Nanobody variants against a helical site on valyl-tRNA synthetase

This site on valyl-tRNA synthetase posed a problem of mixed chemistry. Its helices displayed methionine and aromatic side chains among charged and amide groups, so a binder had to cover nonpolar surface while leaving the polar groups either a partner or access to water. All structures and binding changes described here are computed predictions, not laboratory observations.

Target sequence: MRVFLATVAGCLLATTAFAAQARALSQNERQVCGWGSQIAAEAQQAKLSGVTLYATRKRLQARKFDKPWMRMTAFGITEQTYNSRSQLKPAAIKQTYYEQCAQHAVAKR

Starting nanobody: DVQLVESGGGLVQPGGSLRLSCAASGFTSSILYMGWFRQAPGKEREFIGAINRDGDEKFYAVSVKGRFTISRDNSKNTLYLQMNSLRPEDTAVYYCAAFVSGYTRFFGGSLYWGQGTLVTVSS

Numbering runs sequentially along each chain and follows no antibody scheme. Each variant was made from the best design so far, called the parent, and compared with it.

The predicted binding call for F99->L was a loss. In CDR3, the phenylalanine had lain across target T73, G76 and I77, whereas leucine reached only M72 and T73. Binder F107 picked up target Y97, but the backbone of binder G102 lost its hydrogen bond to target Q80. A glycine leaves a shallow spot on a helix, and a flat ring probably covered it better than a branched chain.

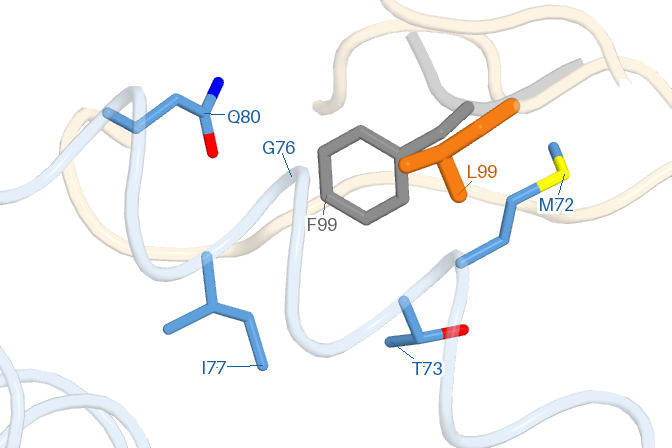
F99->L beside target M72, T73, G76, I77 and Q80, with the old side chain gray, the new one orange and target residues blue. Throughout, dashed lines are the polar contacts of just the one model drawn; only those that persist from model to model count as bonds in the text.

With R105->Q, the nanobody was predicted to bind about equally well. This CDR3 residue still rested against S84 in a target loop and now hydrogen-bonded to it, while binder F106 reached target L88 and binder S110 bonded to target H104. The added contacts brought no evident benefit, and the charge seemed dispensable. The parent kept its arginine.

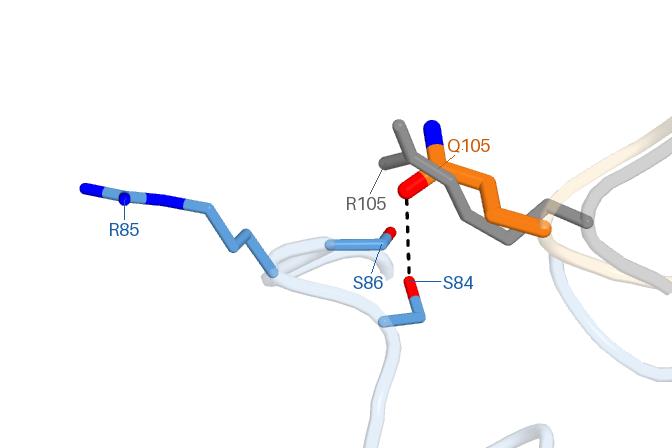
R105->Q beside target S84, R85 and S86.

The G35->F variant was predicted to outperform the parent as a binder. Glycine at this CDR1 position had only grazed target M72, but the ring pressed against both M72 and F75. Binder Y33 and A50 gave up M72, Y33 also left target G76, and framework W113 came onto target P68 and M72. The phenylalanine probably filled a nonpolar gap, where a flexible methionine makes a good partner for a ring. It was carried forward.

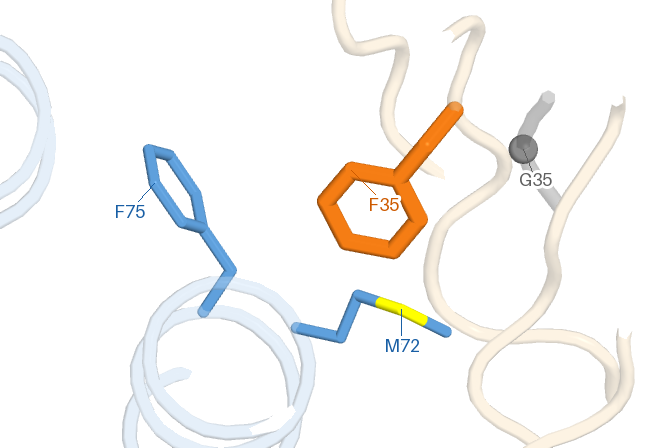
G35->F beside target M72 and F75.

For G108->Y, the computed call was a large loss of binding. The CDR3 glycine had sat just within reach of target Q80 and Y97, and with tyrosine there the nanobody could not be placed reliably. A ring that large may not have fitted between loop and target.

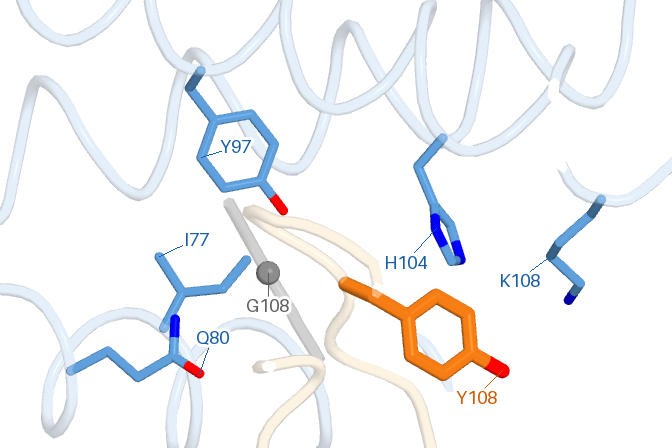
G108->Y laid onto the parent's pose, with target I77, Q80, Y97, H104 and K108.

With S101->Y, also in CDR3, the nanobody was expected to bind far worse. Serine had merely brushed target Q80, yet the variant gave no trustworthy complex. A residue with little contact need not have free space around it, and this one may have had to be small for the loop to hold its shape.

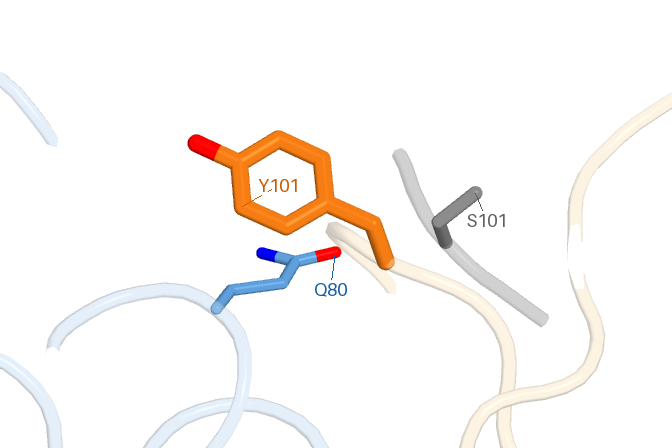
S101->Y laid onto the parent's pose, with target Q80.

Against L111->W, the parent remained by far the better predicted binder. The CDR3 leucine had nestled against target W69 and M72, and no dependable binding mode emerged with tryptophan. Both side chains are hydrophobic, so the likely difficulty was the size and rigidity of the indole.

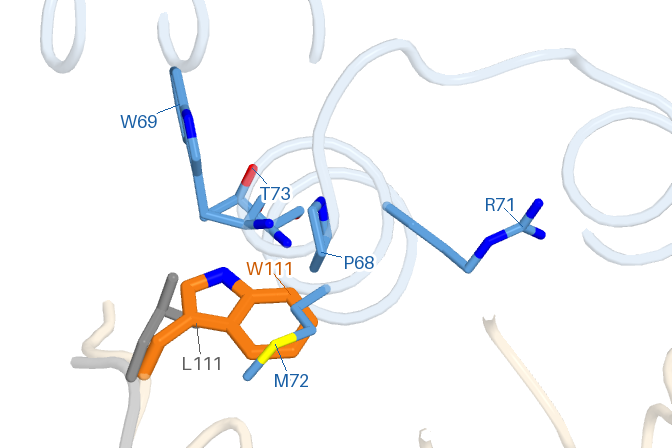
L111->W laid onto the parent's pose, with target P68, W69, R71, M72 and T73.

The modelled binding call for E57->D was a gain. In the parent, this CDR2 glutamate had leaned on target Y54 and R57 without forming a salt bridge. Aspartate formed one with R57 and hydrogen-bonded to target Q61. Nearby, binder D56 also paired with target R57 and binder N52 bonded to target E79, although the hydrogen bonds from binder Y33 to R57 and from binder G102 to target Q80 were lost. Removing a methylene apparently put the same charge in a better place, and this variant became the parent.

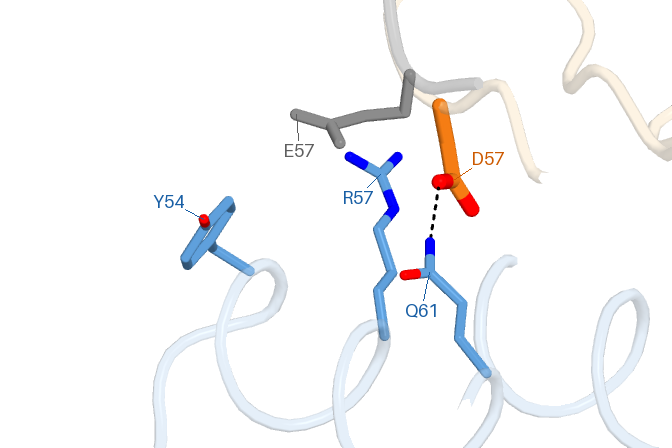
E57->D beside target Y54, R57 and Q61.

With Y33->D, the nanobody was predicted to bind far worse. The CDR1 tyrosine had covered target F75 and E79, and without it the complex had no convincing arrangement. Aspartate removed an aromatic surface and would have set a negative charge near E79, either of which could account for the result.

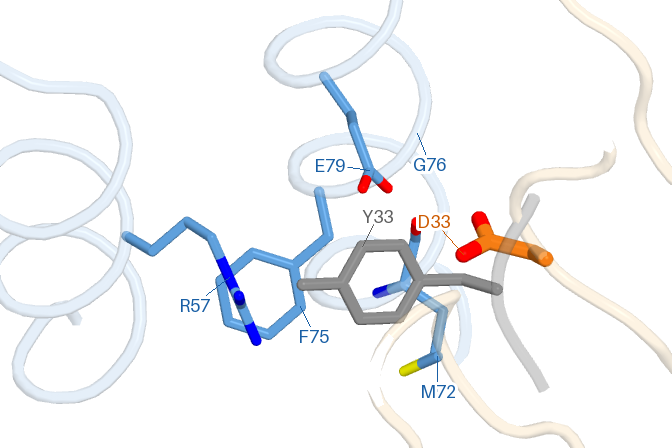
Y33->D with target R57, M72, F75, G76 and E79.

The parent was computed to be a better binder than the reversion F35->G. Contact with target F75 vanished at this position, and that with M72 became marginal. Binder Y33 and A50 made new contacts, but binder A97 and W113 both lost M72. The neighbours apparently could not make up for the missing ring, so phenylalanine stayed.

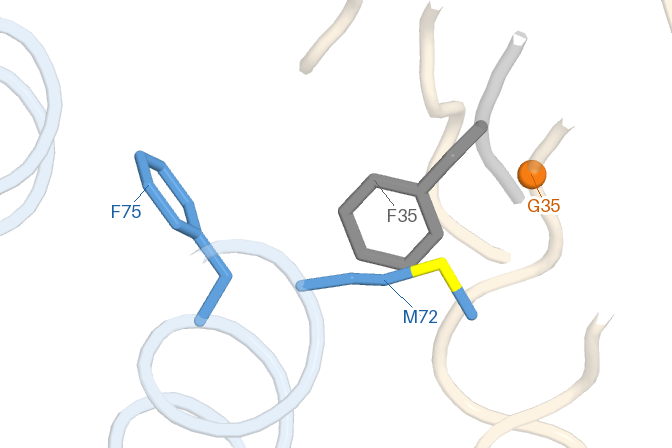
F35->G beside target M72 and F75.

For G108->V, the predicted call was a gain in binding. In this parent the glycine backbone had hydrogen-bonded to target Q80; valine instead settled against target Y97 and C101, and binder G102 recovered its backbone bond to Q80. Binder T104 lost its hold on target Q100, and binder F35 slipped off target F75. Taken with the tyrosine result, this suggested a nonpolar recess with room for a compact side chain. Valine was kept.

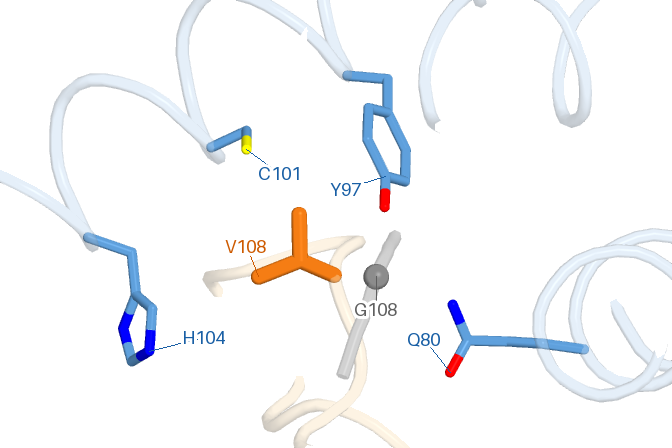
G108->V beside target Q80, Y97, C101 and H104.

With F99->R, the nanobody was expected to bind far worse. The phenylalanine had still spanned target T73, G76 and I77, and the arginine variant could not be positioned with any certainty. It would presumably have buried a charge against residues that offered no countercharge.

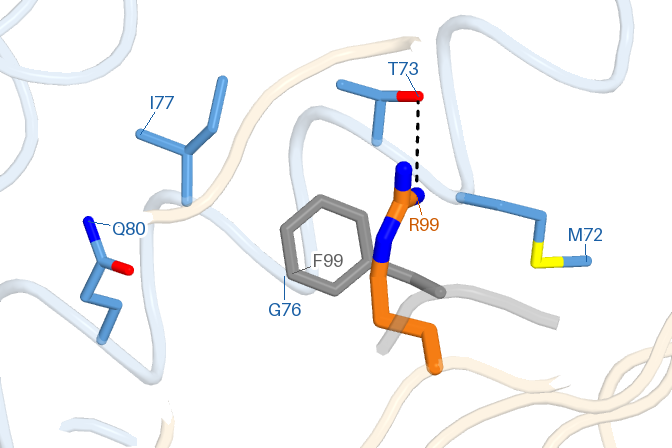
F99->R with target M72, T73, G76, I77 and Q80.

When F99->L was tried on this later parent, the parent was much the better predicted binder. Giving up the ring's contacts with target T73, G76 and I77 now left no credible complex. The penalty exceeded the earlier one, and the contacts did not show why. Both results suggested that hydrophobicity alone was insufficient here.

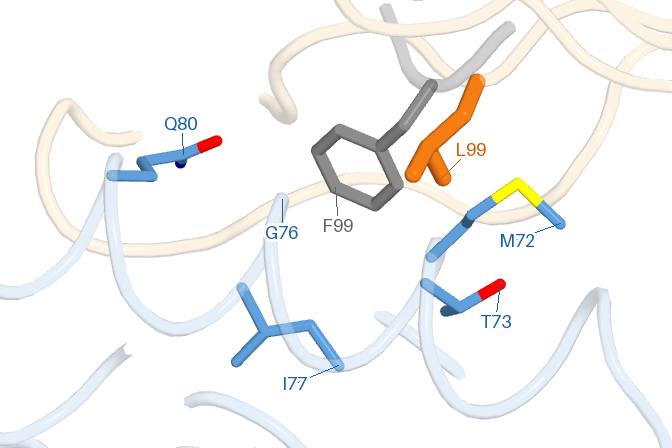
F99->L with target M72, T73, G76, I77 and Q80.

The computed binding call for N52->P was a gain. This CDR2 position traded a hydrogen bond to target E79 for packing against target R57. Binder D56 lost its salt bridge to R57 but also escaped the like charge of E79. Meanwhile binder F35 and A50 closed onto target F75, and binder L32 reached E79. Proline restricts the backbone and may have held the loop in a shape that packed better with less repulsion. It was carried forward.

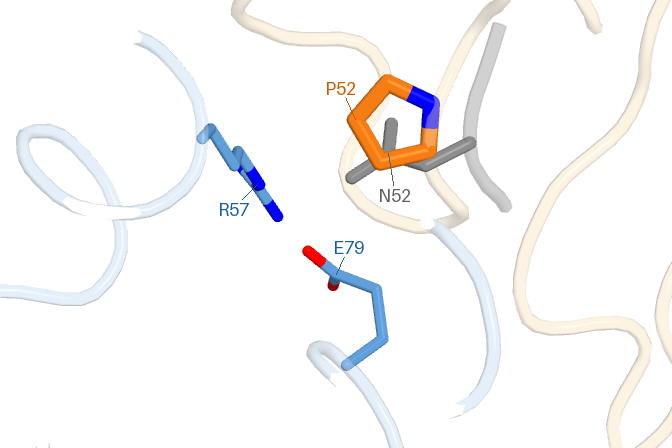
N52->P beside target R57 and E79.

With G109->L, the nanobody was predicted to bind far worse. The CDR3 glycine had hardly met target Q80, and leucine found a contact with target H104. However, binder F107 lost its backbone hydrogen bond to Q80 and binder L111 came off target T73. The loop probably needed glycine's small size or backbone freedom to seat these neighbours.

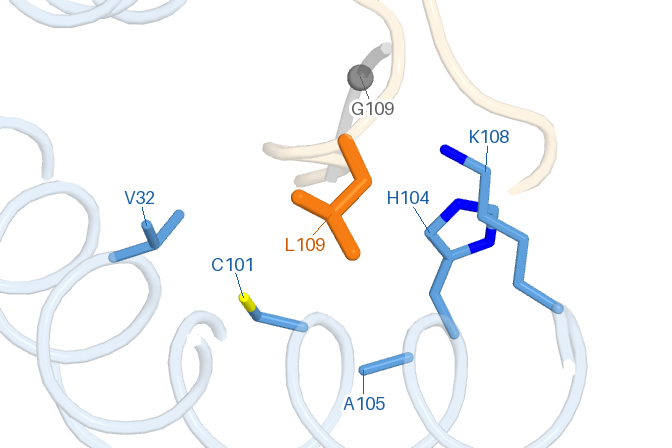
G109->L with the parent laid onto the variant's pose, showing target V32, C101, H104, A105 and K108.

The T104->G variant roughly matched the parent in modelled binding. In this parent the CDR3 threonine had again touched and hydrogen-bonded to target Q100. Glycine made no lasting contact, but the backbone of binder F107 bonded to Q100 instead, which may have compensated. Threonine was retained.

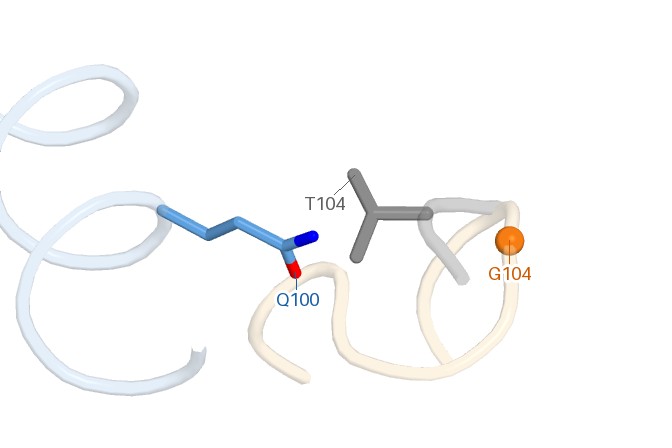
T104->G beside target Q100.

For F35->G, retried with V108 and P52 in the binder, the predicted binding call was a loss. The ring's packing on target M72 and F75 again dwindled to a faint touch on M72. Binder W113 exchanged target M72 for W69, binder L111 lost target T73, and binder F107 left target Y97 while gaining a backbone bond to Q100. Filling this space appeared to matter in every background tested.

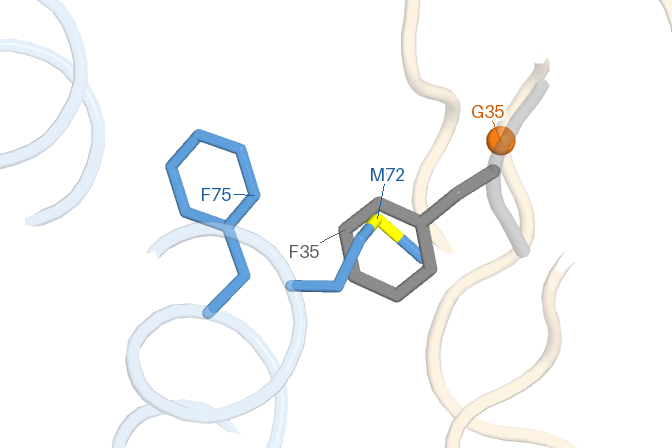
F35->G beside target M72 and F75.

The best design overall carried G35->F, N52->P, E57->D and G108->V. It was predicted to bind far better than the starting nanobody, and its interface was modelled with confidence.

Final sequence: DVQLVESGGGLVQPGGSLRLSCAASGFTSSILYMFWFRQAPGKEREFIGAIPRDGDDKFYAVSVKGRFTISRDNSKNTLYLQMNSLRPEDTAVYYCAAFVSGYTRFFVGSLYWGQGTLVTVSS

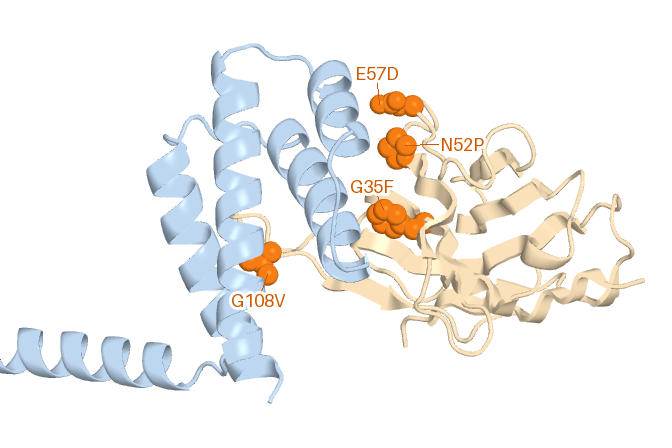
The whole final complex, with the target pale blue, the binder pale orange and the side chains that differ from the start as orange spheres.

The predictions favored a binder that covered the target's helical stretch from P68 to E79 with well-fitted aromatic and aliphatic side chains. That meant phenylalanine at binder position 99 over target G76, phenylalanine at 35 against target M72 and F75, tyrosine at 33 over target F75 and E79, and leucine at 111 by target W69. In CDR2 they favored proline at 52 and a short acid at 57, facing the target's basic patch; in the final model binder D57 paired with target K58, and binder D54 with target R57. At binder position 108 they favored a compact hydrophobic residue against target Y97 and C101, whereas the mutations tried at 104 and 105 made little difference. They argued against replacing the rings at binder positions 33 and 99 with charges, shrinking 35 or 99, putting large aromatics at 101, 108 or 111, and adding bulk at glycine 109.